# Substitutions in a minibinder against a cyclophilin-like domain

The target is a cyclophilin-like domain-containing protein from Stenotrophomonas.

Target sequence: MNTLTLATSLHGPLRLHHSPHLVGPEHLPAVVAAQIANVPRGRLLAWSAPEIGSTGFSQDGRSLVLTGPVLSAGIGSMKRAKGSGFVTLYVRTDEARMIDVLGSDTFQQAALDGLLAQRDALGELLGCALSVEDWGFDC

Starting binder sequence: GSVTFYREGNTFYIRDRVNGITFPALLPEDEEEARQFRLKYARQVLYRLLAQSKDPARRRELRELLEEIDRQ

Predicted starting complex, target first:
């Protein structure tokens, strides 16, 4: 099992996205649940447990769990205009789905910069290089 | 059109029929919050698709959907 604690600059604006893959700790293997229990409140933990075929992101007792291979992943952003914008980390699964895993309610440069600073480490954990996409302004 | 929106239970889906990709998201239980979430998430996905699209006809379709959402 491999883990990556996301940098402190990511704690404020980035959260687990609302996803059907969200589960509580009672639905995790004990080894994963034990690792997550030691993470301070508010901190984001990325983890890979290839021995159980899963990758996930955890925060505040909730986990977004991906089973099977991650085909691609990326960091995307939309800058503020009339709308608030956002930053997201997203993954593509073998079910022809694009799953947003982390997101912000607004665009913040610190959130984007924080994800970009850990781009290579996240790519190693997810098993694919991360793309970076600029989606323009939230008009 | 080439993008469809649908809901199954508490999960909202946006399907891009051109690329065969589906974007799932879990809705809040409160129906007004769920309505606002659907609009916000649809905007995010449509802008993502627009940024990736080069075909003028598809870009026009996506912009019309975004204008429709902005009228909500």
């Amino acid at each position: 099992m491999n883990t990556l604690t996301l940098a402190t600059s990511l704690h404020g604006p980035l959260r687990l996205h609302h996803s059907p893959h969200l589960v509580g700790p009672e639905h995790l293997p004990a080894v994963v649940a034990a690792q997550i229990a030691n993470v301070p409140r508010g901190r984001l933990l990325a983890w890979s447990a290839p021995e159980i075929g899963s990758t996930g992101f955890s925060q505040d007792g909730r986990s977004l769990v991906l089973t099977g291979p991650v085909l691609s992943a990326g960091i995307g952003s939309m800058k503020r205009a009339k709308g608030s914008g956002f930053v997201t980390l997203y993954v593509r699964t073998d079910e022809a789905r694009m799953i947003d895993v982390l997101g912000s309610d607004t665009f913040q440069q610190a959130a984007l910069d924080g994800l970009l600073a850990q781009r290579d480490a996240l790519g190693e954990l997810l098993g694919c290089a991360l793309s970076v996409e600029d989606w323009g302004f939230d008009c | 059109g080439s993008v469809t929106f649908y809901r199954e239970g508490n999960t909202f889906y946006i399907r891009d029929r051109v690329n065969g990709i589906t974007f799932p998201a879990l809705l809040p239980e409160d129906e007004e919050e769920a309505r606002q979430f659907r609009l916000k998430y649809a905007r995010q996905v449509l802008y993502r698709l627009l940024a990736q699209s080069k075909d003028p006809a598809r870009r026009r379709e996506l912009r019309e959907l975004l204008e429709e959402i902005d009228r909500q």

All structures and outcomes here are computational predictions, not assay measurements.

## 1. R to F at position 48

Binder R48, on the first helix, forms a salt bridge with target D100 and rests against target W135. After substitution with F, the binder is predicted to hold the target far more loosely than the template, the best design so far. No reliable bound arrangement emerges. An aromatic ring cannot pair with a carboxylate, which may explain the loss.

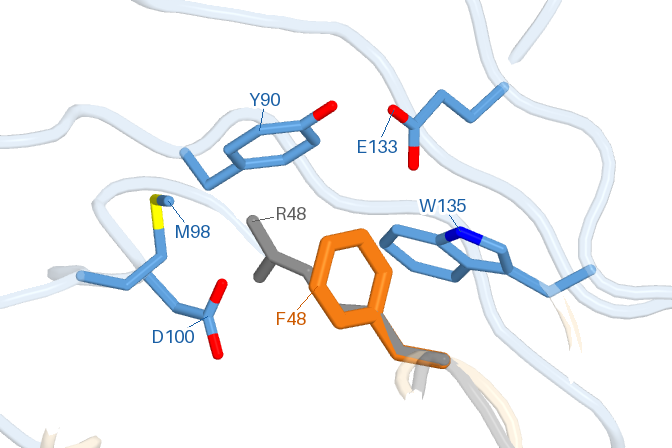
R to F at position 48, overlaid on the template's pose, with the old side chain gray, the new one orange and target residues, including D100 and W135, blue. In every panel, a dashed line is a polar contact in that particular model; the text goes by what most predictions agree on, which may be fewer bonds.

## 2. F to M at position 37

Binder F37, on the same helix, lies against target H18. Introduced here, M is a large predicted setback for binding. The variant cannot be placed with confidence; a flexible chain may be a poor stand-in for a flat ring against histidine.

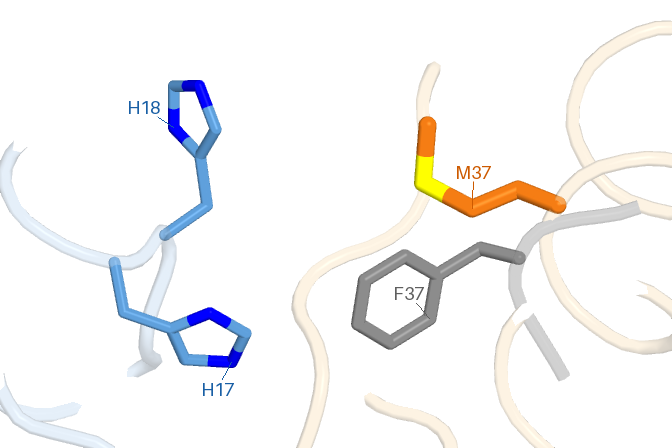
F to M at position 37, beside target H17 and H18.

## 3. R to D at position 48

D replaces the binder arginine that reaches target D100 and W135. This variant's predicted engagement with the target fades sharply. Its placement is uncertain, but a short, acidic side chain would forfeit the salt bridge and could repel target D100.

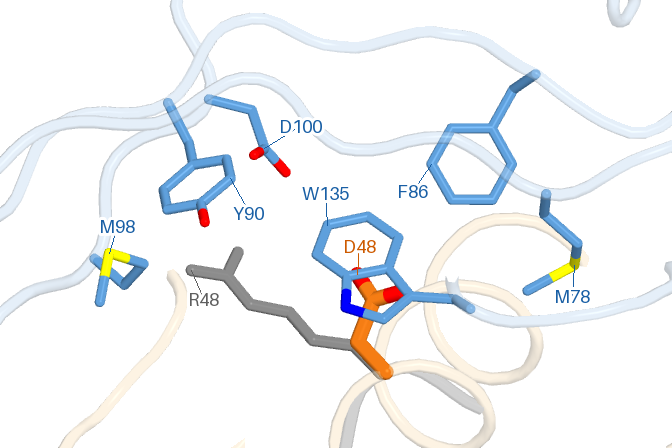
R to D at position 48, overlaid on the template's pose near target D100 and W135.

## 4. Q to R at position 44

Binder Q44, a helical turn from position 48, leans on target F86. The predicted outcome of substituting R is a large gain in binding, and this variant becomes the template.

R44 keeps that contact, hydrogen-bonds to target S84 and the backbone of G85, and forms salt bridges with target D105 and D138. Its length and charged tip probably let it link these loops. That appears to outweigh the contacts lost between binder K40 and target D105, and between binder Y41 and target H17 and D100.

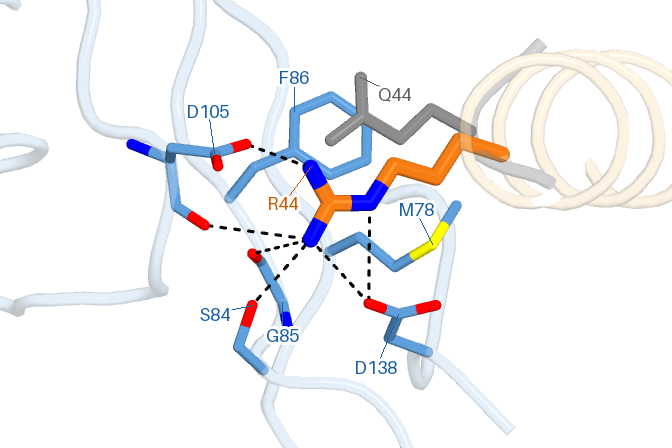
Q to R at position 44, among target S84, G85, F86, D105 and D138.

## 5. L to R at position 26

Binder L26, on the third strand, nestles against target H18, S19 and P20. Compared with the template, the R variant is predicted to bind far worse. It yields no trustworthy complex. This target loop may need a compact, nonpolar partner.

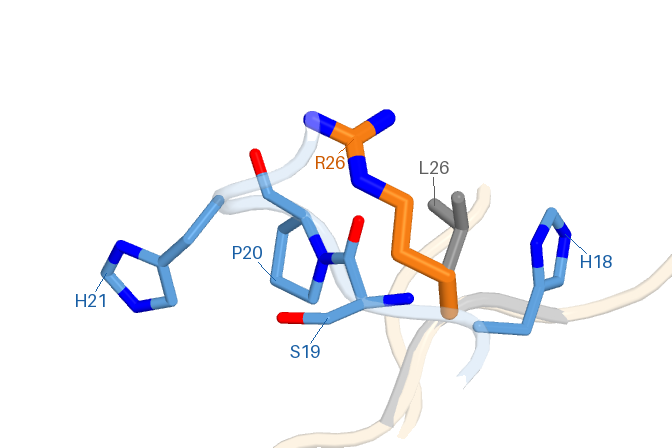
L to R at position 26, overlaid on the template's pose near target H18, S19 and P20.

## 6. R to E at position 48

In the template, binder R48 still meets target D100 and W135. After substitution with E, the binder is expected to hold on far more loosely. It adopts a different pose, in which E48 has no consistent target partner. Extra length does not rescue an acid here, probably because its charge still opposes pairing with target D100.

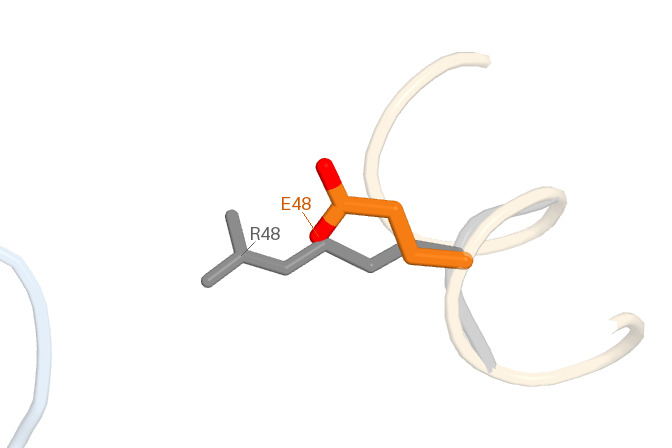
R to E at position 48, with the template binder overlaid on the new pose and no target residue close enough to draw.

## 7. I to L at position 21

Binder I21, on the third strand, touches target R92, A96, R97 and M98. Introducing L is a neutral change for predicted binding, and the template keeps I. L21 retains only the contacts with target R92 and A96, suggesting that this patch tolerates some variation in hydrophobic shape.

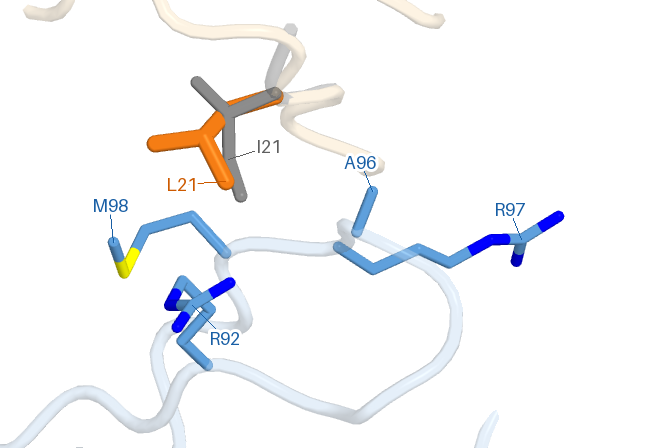
I to L at position 21, beside target R92, A96, R97 and M98.

## 8. L to H at position 27

Binder L27 sits in a loop and only grazes target H18. The H variant's modelled engagement with the target falls steeply, and no dependable pose is found. So slight a contact does not explain the result; the leucine may instead support the binder's own shape.

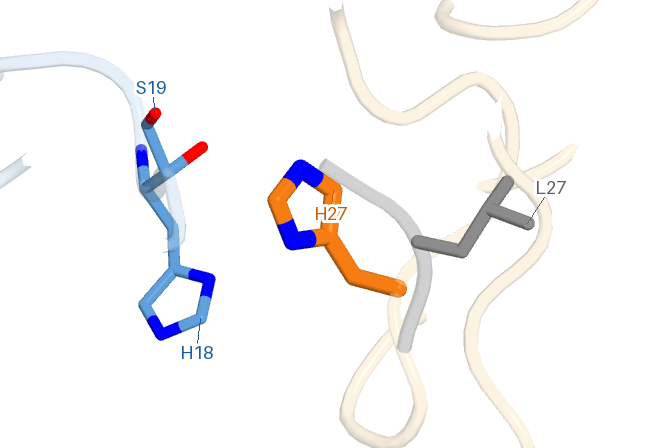
L to H at position 27, near target H18 and S19.

## 9. R to I at position 48

Branched, nonpolar I replaces the binder arginine beside target D100 and W135. The computed outcome is a large loss of binding.

I48 still touches target W135, but has no salt bridge. Binder R44 now pairs with target D100 and gives up its hydrogen bonds to target S84 and G85, while binder R43 loses its bond to the backbone of target C139. A neighbouring arginine apparently cannot make up for the missing one.

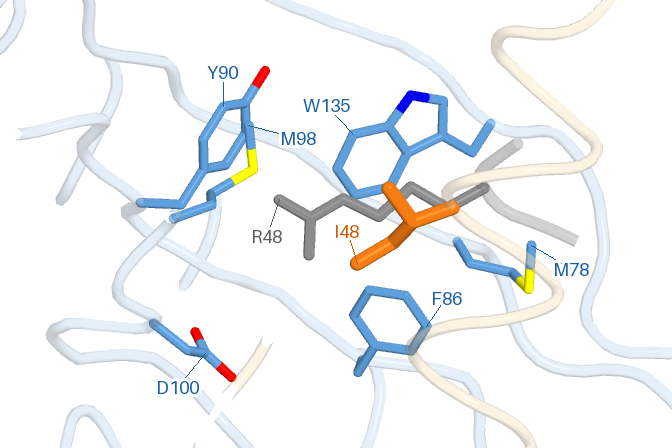
R to I at position 48, near target F86, D100 and W135.

## 10. A to V at position 25

Binder A25, on the third strand, makes only glancing contact with target P20. Set against the template, the V variant is predicted to bind better, and it becomes the new template.

V25 rests against target H18. Binder P24 also gains contacts with target P20 and I99, and binder F37 with target H18. Valine suits strands, and its added bulk may help seat this region against the target loop.

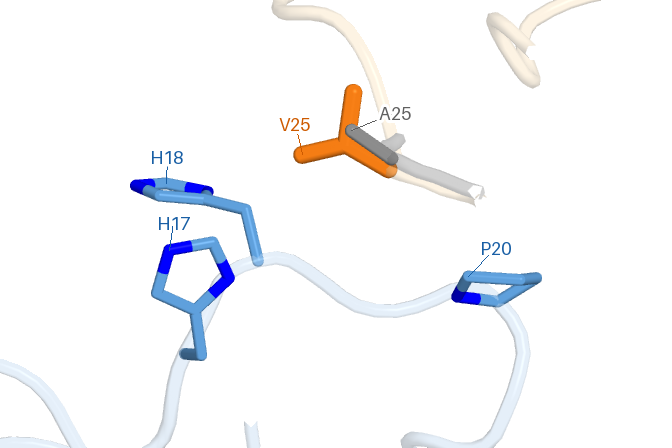
A to V at position 25, beside target H17, H18 and P20.

## 11. F to T at position 37

The ring of binder F37 meets target H18. After substitution with T, the binder is predicted to hold the target more loosely than the template does. T37 makes no lasting contact, binder T11 and P24 lose target P20, and binder I21 loses target A96. Threonine probably cannot supply the ring's broad packing surface.

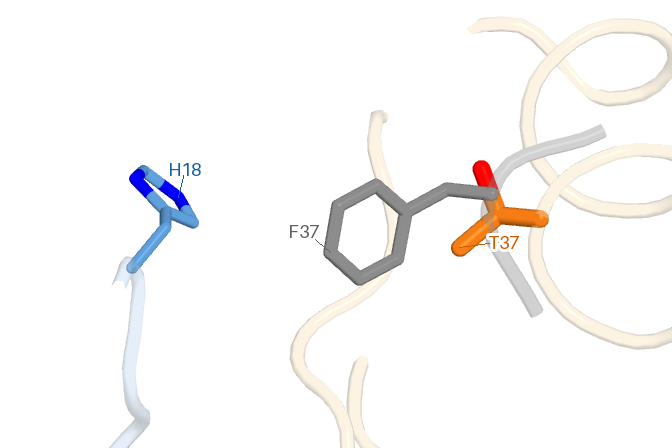
F to T at position 37, with target H18.

## 12. F to E at position 37

E replaces the same binder ring next to target H18, and is a setback for predicted binding. E37 finds no steady partner. Target D138 trades binder R44 for R43, binder R44 bonds to the backbone of target D105, and binder I21 loses target A96. Together with M and T, this suggests that the aromatic face matters.

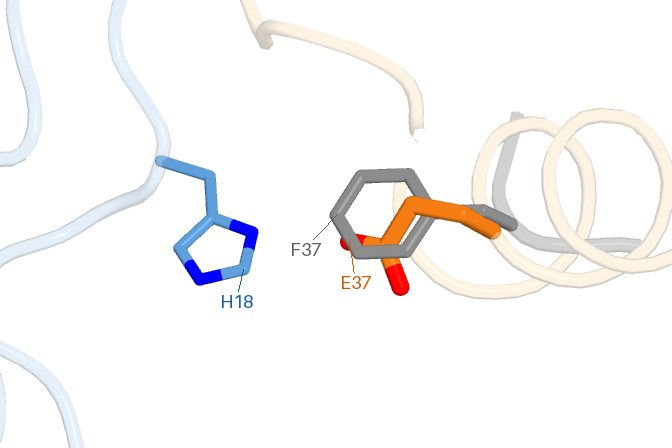
F to E at position 37, with target H18.

## 13. R to F at position 15

Binder R15, on the second strand, just brushes target A96. The F variant's engagement with the target is expected to remain steady, and the template is unchanged. F15 has no persistent target contact, so this position probably contributes little to recognition.

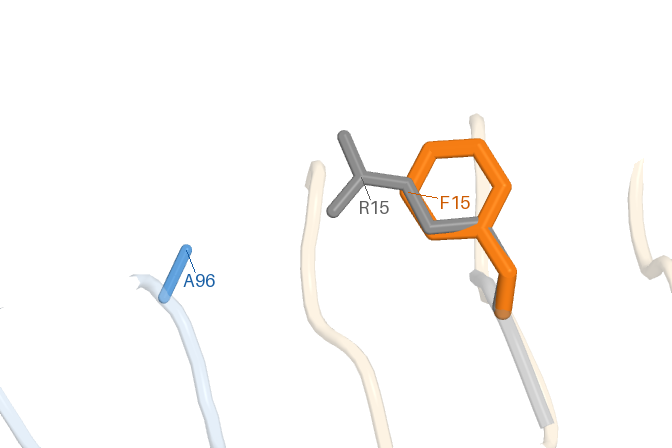
R to F at position 15, near target A96.

## 14. R to Y at position 48

Y puts a ring and a hydroxyl where binder R48 contacts target D100 and W135. The predicted outcome is a large loss of binding. The bound arrangement is unreliable, but a neutral hydrogen-bond donor seems no substitute for the positive charge.

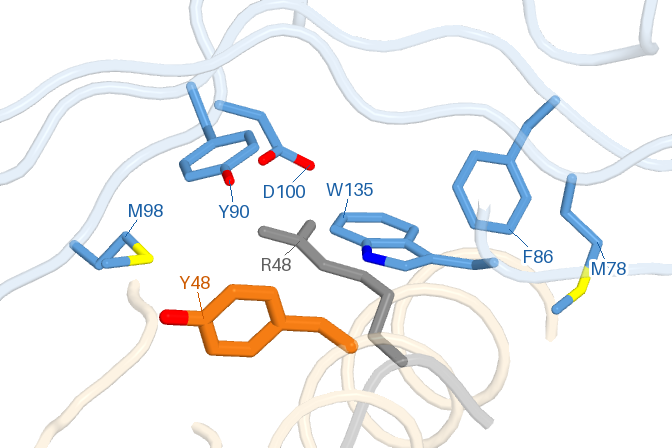
R to Y at position 48, near target Y90, D100 and W135.

## 15. R to M at position 48

Long, flexible M takes the place of the binder arginine touching target D100 and W135. Against the template, its computed binding is far worse.

M48 keeps the contact with target W135 only. Binder K40, R43 and R44 gain polar links to target D105, D138 and H17 respectively, while binder I21, P24 and Y41 lose contacts with target A96, I99 and D100. As with isoleucine, packing without the salt bridge appears insufficient.

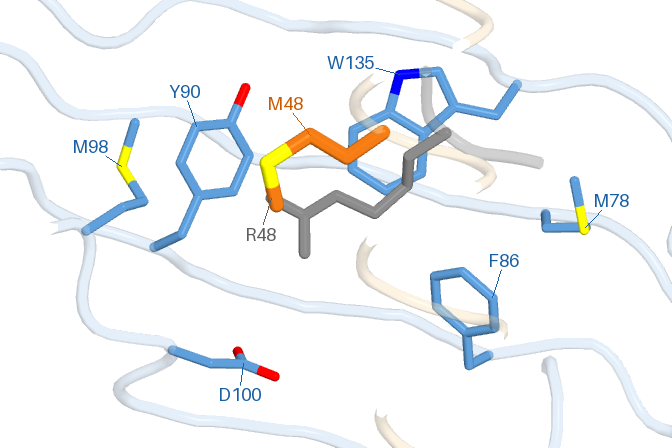
R to M at position 48, near target M98, D100 and W135.

## 16. T to Y at position 22

Binder T22, on the third strand, forms backbone-to-backbone hydrogen bonds with target A96 and M98. After substitution with Y, the binder is predicted to hold on far more loosely. Y22 keeps those bonds and adds packing against target A96 and R97, so the contacts do not explain the loss.

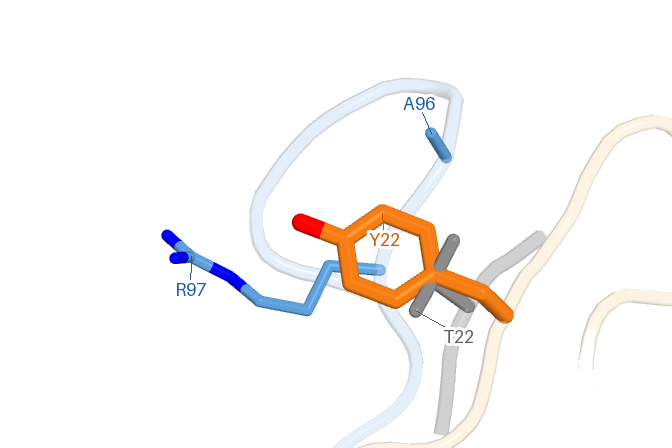
T to Y at position 22, beside target A96 and R97.

## What the target wants from a binder

The best design carries Q to R at position 44 and A to V at position 25, and is predicted to bind far better than the starting binder.

Final sequence: GSVTFYREGNTFYIRDRVNGITFPVLLPEDEEEARQFRLKYARRVLYRLLAQSKDPARRRELRELLEEIDRQ

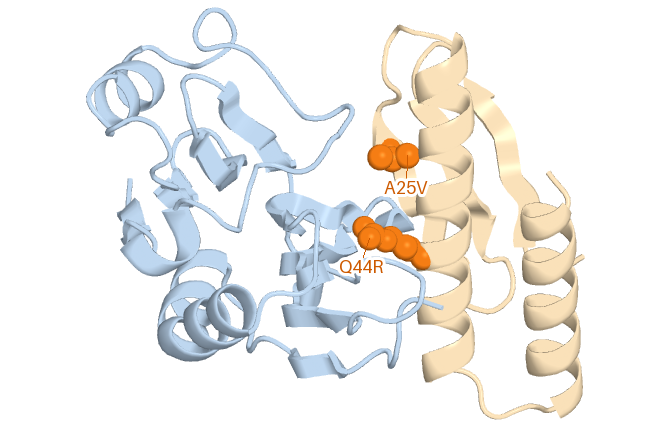
The final complex, with the target pale blue, the binder pale orange and the substituted side chains R44 and V25 as orange spheres.

On the binder's helix, the predictions favor two arginines. R48 pairs with target D100 and lies against target W135, while R44 reaches target S84, G85, F86 and D138. They disfavor acidic, aromatic and aliphatic replacements at position 48, even those that preserve packing.

Along the binder's third strand, the favored design pairs the backbone of T22 with target A96 and M98, and either I or L serves at position 21. Around the target loop from H18 to P20, the predictions favor nonpolar binder side chains: V at 25, L at 26 and the ring of F at 37. They argue against R at 26 and against M, T or E at 37. They also disfavor Y at 22 and H at 27, two costs that the contacts alone would not reveal.